Designing a minibinder against a Wenzhouxiangella monooxygenase

The chemical problem at this site is to cover aromatic and aliphatic side chains on a strand and its neighbouring loops while satisfying the polar groups and charges among them. The target is an antibiotic biosynthesis monooxygenase from Wenzhouxiangella sp. XN24, and the binder has 91 residues. All structures and binding effects here are model predictions, and experiments might show otherwise.

Target sequence: MFGLLGKIIALHGKREALARVLIDGVGGMPGCLSYIVAYDLQDEDALWVTEVWENKESHEASLSVPSVQDAISEGRSLIWTFGERFETTPVGGTVSARLRKAIRKDGPGETAVPMFTPR

Starting binder: SRKEEREKAAKEFVEKYAPEAEEKARKFLEEEMKKEGLSKSEVKDEGFEPFANAMKEAFEEIGKKNGYSEEDVRYLSSHSNPAAAYDKFLQ

The predicted pose of the binder on its target:
């Protein structure tokens, strides 16, 4: 498995728009096991992205997908600069089905439909 | 309003200093590409991050030289458009 942890600093007032672009554009890609965007609590313009991929190759391949390229191009226009970036080797962990249910908000149930990228 | 005044100040700051910041970022990235033997087509998507970081550093230097606080420079320069500047660099 291949992991990424990165901080991105949006243009002032554009953090929410950037978060939407990232979540909608990447989270459903083949080989993406987890893609979580979170707001930094101290810097109102900053967000963090935590990613887990099956392997580094699946992450690299996703960068060539036209819908991902469109999301990167749109997201780029909302970015002021980049903060810290770390590559990792995920060795284990758990993801609660309740996290997917809370993010999606399509309805109640034990088996929320996994988040997927709209076209 | 106070918000409107800050936004106007940010637009004026960017208009005045963005050309210099962009030029410094352009020179930095061109020098890095020369060291690595890379063309613009080879650095395309991967060049944005070092370019945006170079623009940020350039604004910090410009702001310090012109009497701005670090907090003010961060606020004012965050109204710049690094993506548009990078697109021009790639052309």
């Amino acid at each position: 498995m291949f992991g990424l942890l990165g901080k991105i600093i949006a243009l002032h007032g554009k953090r929410e728009a950037l978060a939407r672009v990232l979540i909608d554009g990447v989270g459903g890609m083949p080989g993406c096991l987890s893609y979580i965007v979170a707001y930094d609590l101290q810097d109102e313009d900053a967000l963090w992205v935590t990613e887990v991929w099956e392997n580094k190759e699946s992450h690299e391949a996703s960068l060539s997908v036209p819908s991902v390229q469109d999301a990167i191009s749109e997201g780029r226009s909302l970015i002021w600069t980049f903060g810290e970036r770390f590559e990792t080797t995920p060795v284990g962990g758990t993801v609660s089905a309740r996290l997917r249910k809370a993010i999606r908000k399509d309805g109640p149930g034990e088996t929320a439909v996994p988040m997927f990228t709209p076209r | 309003s106070r918000k409107e005044e800050r936004e106007k100040a940010a637009k004026e700051f960017v208009e005045k200093y963005a050309p210099e910041a962009e030029e410094k970022a352009r020179k930095f990235l061109e020098e890095e590409m020369k060291k690595e033997g890379l063309s613009k087509s080879e650095v395309k998507d991967e060049g944005f991050e070092p370019f945006a970081n170079a623009m940020k550093e350039a604004f910090e230097e410009i702001g310090k030289k012109n009497g701005y606080s670090e907090e003010d420079v961060r606020y004012l320069s965050s109204h710049s458009n690094p993506a548009a500047a990078y697109d021009k660099f790639l052309q």

The target offers W80, T81 and F82 on a strand, L11, H12, D43, D45 and I79 in loops, and R76 on a helix. The binder meets them with its second, third and fourth helices. Each mutant is made from the best design so far, the incumbent, and compared with it.

We begin with E49N+K56E in the binder's second helix, where E49 rests against target F82 and K56 against target W80 and T81. For this mutant, predicted affinity declines steeply. The model cannot place it reliably, so its contacts are unknown. Both new side chains are shorter and may cover the aromatic rings less well.

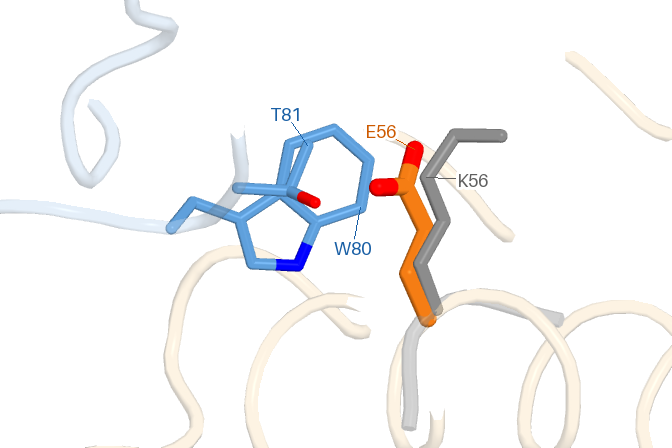
K56E beside target W80 and T81, overlaid on the earlier pose, with the old side chain gray, the new one orange and target residues blue. Dashes in these pictures mark polar contacts in a single prediction; some don't hold up in repeat predictions, and the text doesn't count them.

In R74V+S80A, binder R74 starts out salt-bridged to target D43 and touching target W80, while binder S80 grazes target L11 and W80. The mutant shows much poorer predicted binding. No dependable pose emerges. Valine cannot form the salt bridge, a plausible cost, though the lost serine hydroxyl may also matter.

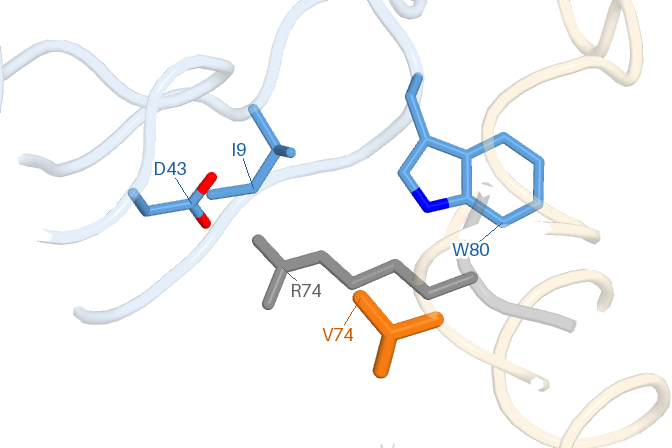
R74V with target I9, D43 and W80.

N53S shortens a binder residue that hydrogen-bonds to target T81. The upshot is a mutant predicted to bind about as well, and the incumbent stays. The serine only brushes target T81 and F82, but binder S80 gains a hydrogen bond to target W80, perhaps offsetting the loss.

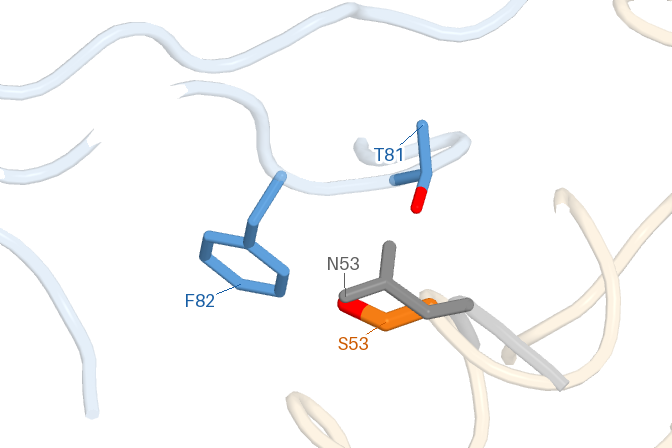
N53S with target T81 and F82.

F48L+A83R changes the binder ring that lies across target R76, I79 and F82, and an alanine that also touches that arginine. With these swaps, the binder is expected to underperform the incumbent. Its placement is uncertain. Leucine offers less surface than phenylalanine, and the new arginine would bring bulk and like charge to target R76.

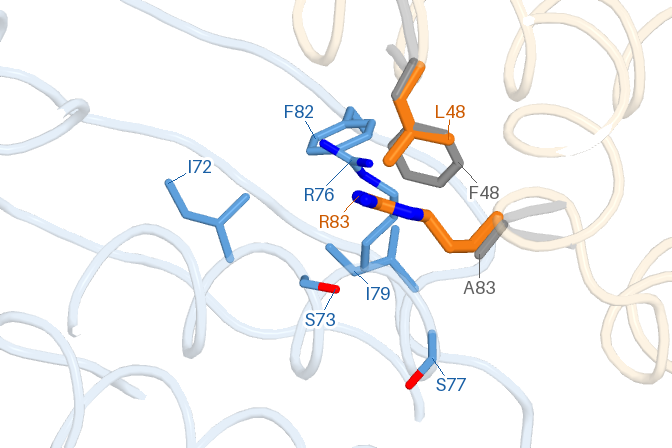
F48L+A83R overlaid on the earlier pose, with target R76, S77, I79 and F82.

F48Y+Y75S+S78H+S80M alters that ring again, along with binder Y75, which leans on target H12, and the lightly engaged binder S80. Binder S78 shares a backbone hydrogen bond with target H12 and touches target W80. The model says this set likely diminishes binding. Without a trustworthy pose, I can only suspect crowding where the two serines were, or lost cover on the histidine.

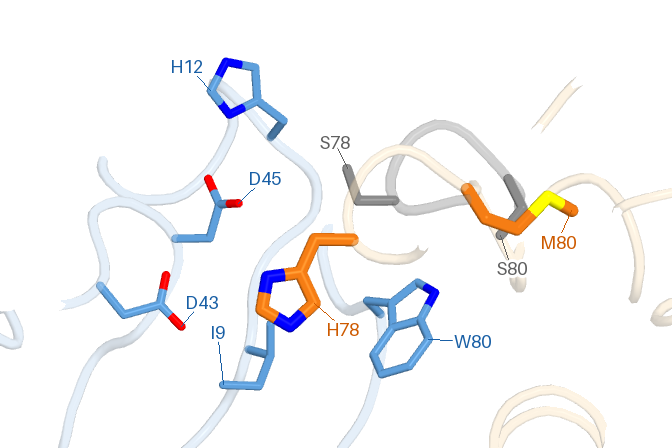
S78H+S80M with target H12, D43, D45 and W80.

S78T adds just a methyl group to the binder serine between target H12 and W80. In the computed comparison, it strengthens binding greatly, and this mutant becomes the incumbent. The threonine keeps the backbone bond, nestles against both rings and hydrogen-bonds to target D45, although binder K56 slips off target T81. The methyl probably fills a small gap and helps orient the hydroxyl.

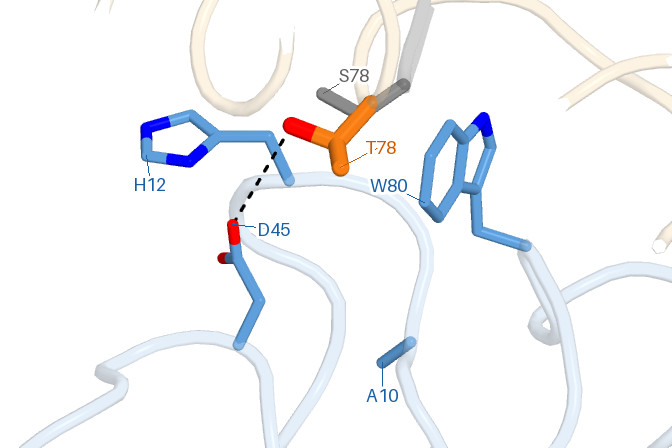
S78T with target A10, H12, D45 and W80.

E12K+T78S+H79F+N81D takes that methyl away and changes three other binder residues: E12 has no lasting target contact, H79 touches target H12, and N81 skims target L11 and S77. For this mutant, predicted affinity declines. The serine loses the side-chain contact with target H12 and the bond to target D45, probably part of the cost. Binder F79 still meets the histidine, while K12 and D81 engage nothing. Target T81 trades binder A52 for K56.

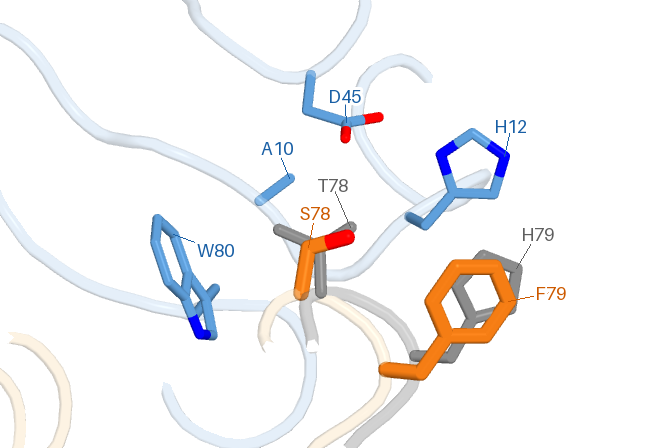
T78S+H79F with target A10, H12, D45 and W80.

E49I+P82M replaces the binder glutamate against target F82 and the proline against target W80. This mutant shows far poorer modelled binding. It has no well-defined pose. Proline's compact ring may suit both the tryptophan face and the start of the binder's fourth helix, but either swap could be responsible.

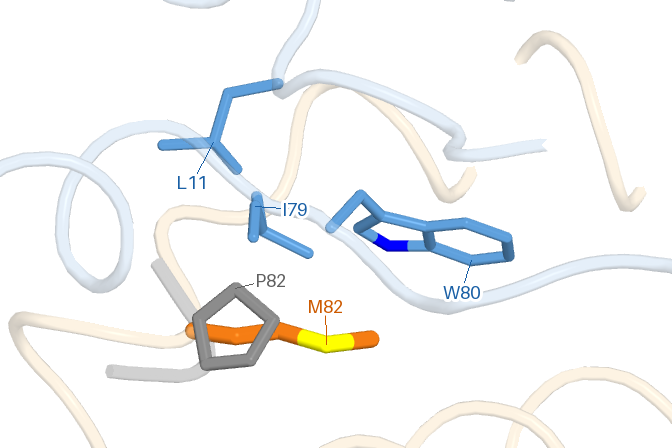
P82M with target L11, I79 and W80.

L76F+T78S pairs the same return to serine with a change at binder L76, which makes no persistent target contact. Here the prediction is weaker binding. Binder F76 is equally uninvolved, and although K56 regains target T81, the serine again gives up the threonine's extra contacts with target H12 and D45. That fits the view that the methyl matters.

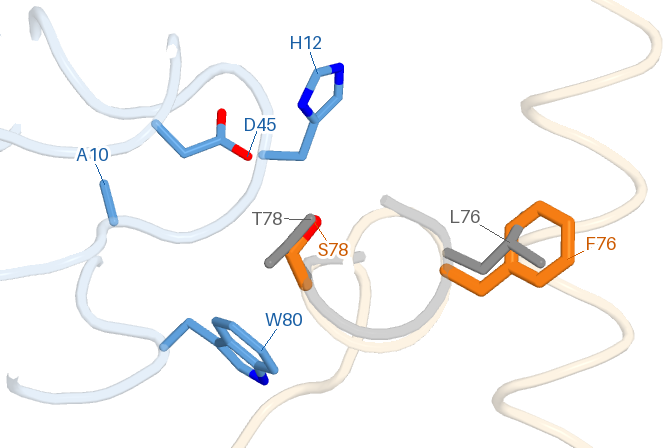
L76F+T78S with target A10, H12, D45 and W80.

F48V+S77A+S80Q+D87H changes the binder's phenylalanine beside target R76, I79 and F82, two serines that now hydrogen-bond to target W80, and an aspartate with no regular partner. Carrying these swaps, the binder is expected to fall far behind the incumbent. The model finds no convincing arrangement. Valine would leave much of the phenylalanine's patch bare, and glutamine may not fit where serine did.

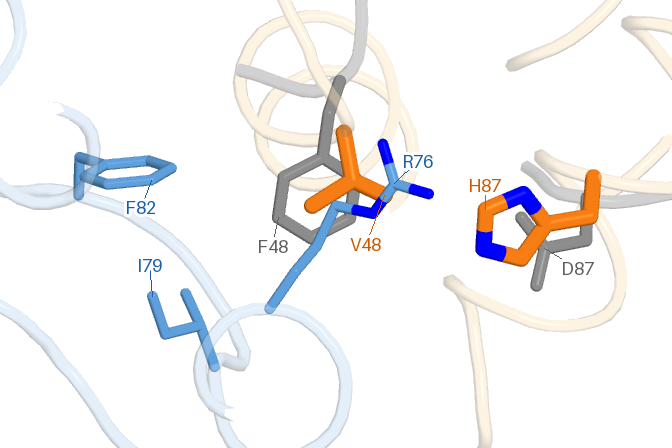
F48V+D87H overlaid on the earlier pose, with target R76, I79 and F82.

K56R+Y75L swaps the binder lysine on target W80 and the tyrosine on target H12. According to the model, the pair likely diminishes binding severely. The arginine touches target W80 and T81, and binder R6 gains a salt bridge to target E44, but the leucine lets go of target H12. Losing that ring contact is the most visible explanation, though it is not tested alone.

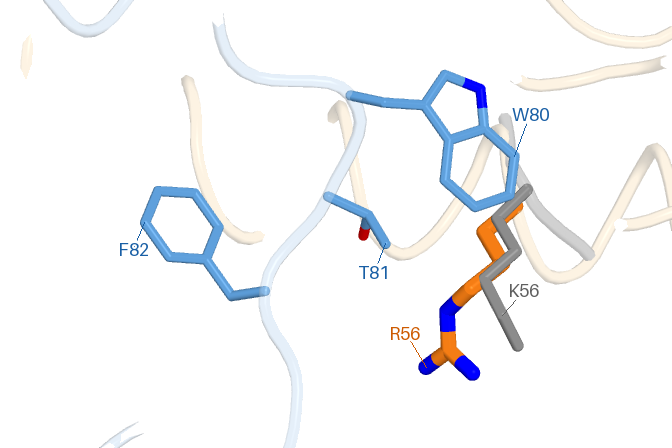
K56R with target W80, T81 and F82.

E36L+N81F changes binder E36, which has no stable target contact, and binder N81, at the fringe of target L11 and S77. The calculation predicts stronger binding, and both swaps pass into the new incumbent. The phenylalanine settles against target L11, binder K56 recovers target T81, and binder L36 stays out of the interface. Covering an exposed leucine is a reasonable source of the gain, though L36 might help by stabilising its helix.

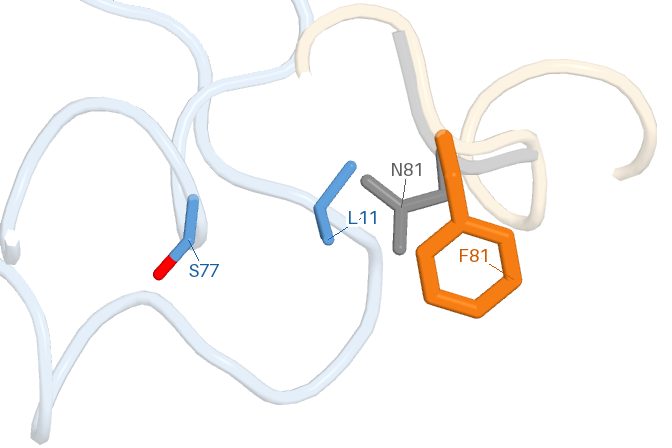
N81F with target L11 and S77.

F48E+E49K+N53F+A83V alters binder F48 and E49, both on target F82, N53, hydrogen-bonded to target T81, and A83, against target R76. For this mutant, computed affinity drops sharply. No reliable pose remains. It puts a charge against a largely hydrophobic patch and removes the asparagine's amide, so there are several possible causes.

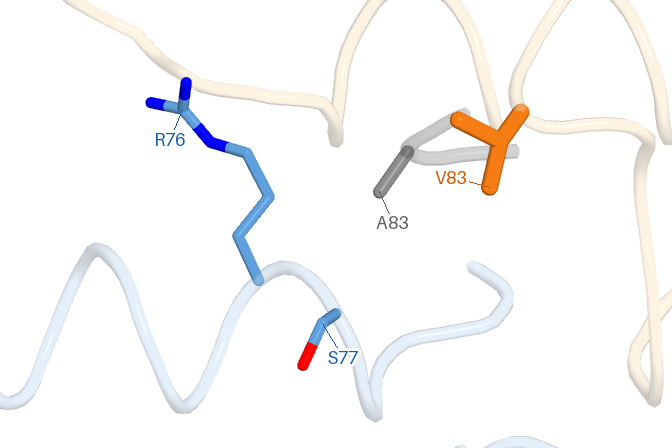
A83V overlaid on the earlier pose, with target R76 and S77.

M33L+A52S+E57D+A83S changes binder M33 and E57, neither in steady contact, and the alanines touching target T81 and R76. The mutant shows better predicted binding and takes over as incumbent with all four swaps. Binder S52 hydrogen-bonds to target T81 and binder S83 to target R76, while L33 and D57 remain unengaged. Binder D45 exchanges a backbone bond to that arginine for a salt bridge, binder D87 also pairs with it, and binder T78 recovers its bond to target D45. Small hydroxyls seem to satisfy these polar partners without crowding them, though no swap is isolated.

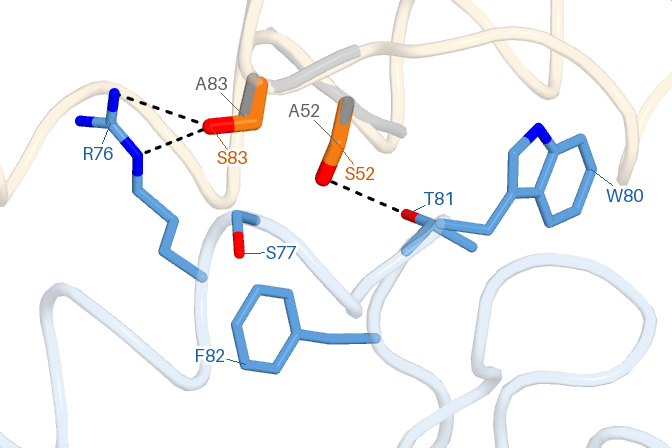
A52S+A83S with target R76, S77, W80, T81 and F82.

S77I+S80F enlarges the two binder serines bonded to target W80, the first through a backbone hydrogen bond. The result is a mutant predicted to bind far worse. The isoleucine keeps its predecessor's contacts, but the phenylalanine merely grazes target L11 and W80. Binder T78 loses its hydrogen bonds to target H12 and D45, and binder N53 its backbone bond to target T81, suggesting that the bulk displaces the neighbouring interface.

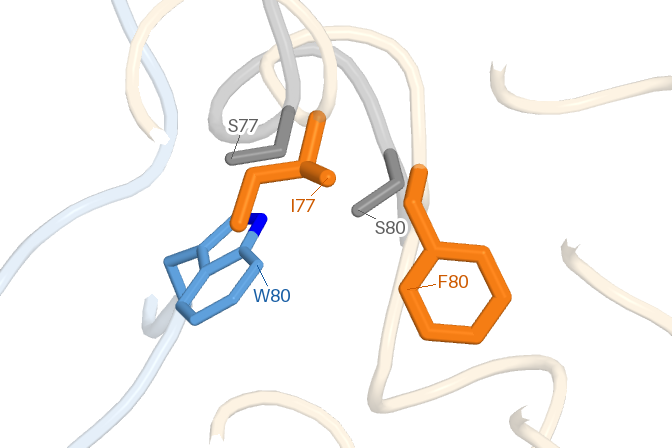
S77I+S80F with target W80.

E49L+Y75F+S83D+D87F changes the binder residues on target F82 and H12, plus the serine and aspartate holding target R76. With this set, the binder is expected to trail the incumbent by a wide margin. Its position is unresolved. Phenylalanine cannot keep the salt bridge, and the new aspartate may be badly placed to replace it.

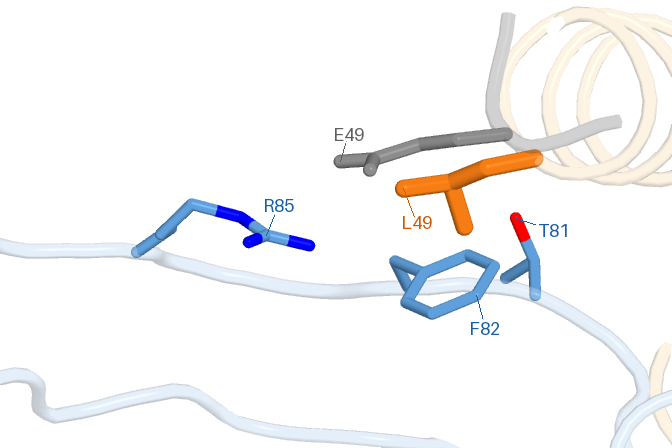
E49L overlaid on the earlier pose, with target T81, F82 and R85.

E49Q+F59N+T78D+Y86I alters binder E49 on target F82, T78 among target H12, D45 and W80, and F59 and Y86, which only brush target W80 and R76 respectively. The model indicates a large loss of binding. It yields no credible pose. The new aspartate would face target D45 with like charge, and removing two aromatics may loosen the binder's own fold.

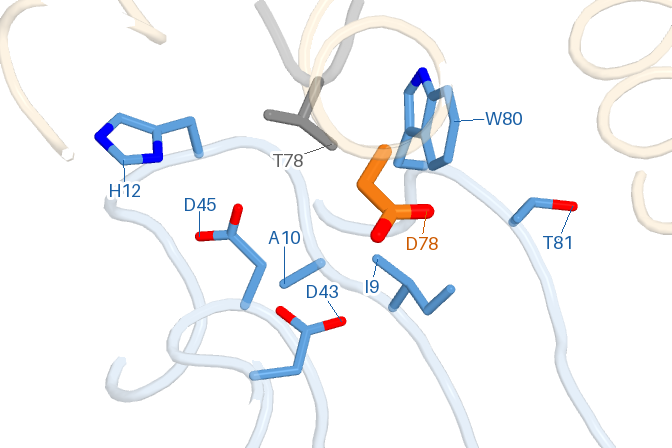
T78D overlaid on the earlier pose, with target H12, D43, D45 and W80.

The best design overall carries M33L+E36L+A52S+E57D+S78T+N81F+A83S. It is predicted to bind far better than the start, and its interface is modelled with confidence.

Final binder: SRKEEREKAAKEFVEKYAPEAEEKARKFLEEELKKLGLSKSEVKDEGFEPFSNAMKDAFEEIGKKNGYSEEDVRYLSTHSFPSAAYDKFLQ

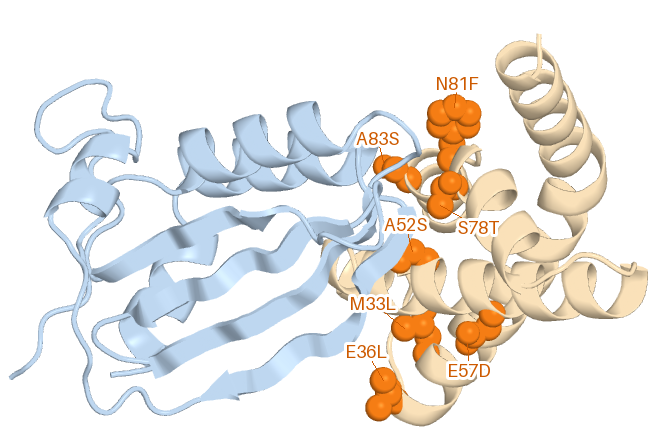
The final complex, with the target pale blue, the binder pale orange and side chains that differ from the start as orange spheres.

The predictions favor a close fit around target H12 and W80. The firmest case is threonine at binder position 78, which touches both rings and offers a hydroxyl to target D45. Around it, they favor keeping binder Y75 and H79 on the histidine, and K56, P82 and the small S77 and S80 on the tryptophan.

With less certainty, because the swaps come in groups, they favor phenylalanine at binder 81 over target L11 and at binder 48 across target R76, I79 and F82, with binder E49 retained beside it. Target T81 suits small hydrogen-bonding partners at binder 52 and 53, although the asparagine at 53 can shrink to serine with little predicted effect. Target R76 suits a serine at binder 83, flanked by aspartates at 45 and 87. The changes to avoid are bulk at binder 77, 80 and 83, loss of the rings at 48 and 75, and like charges facing target D45 or R76.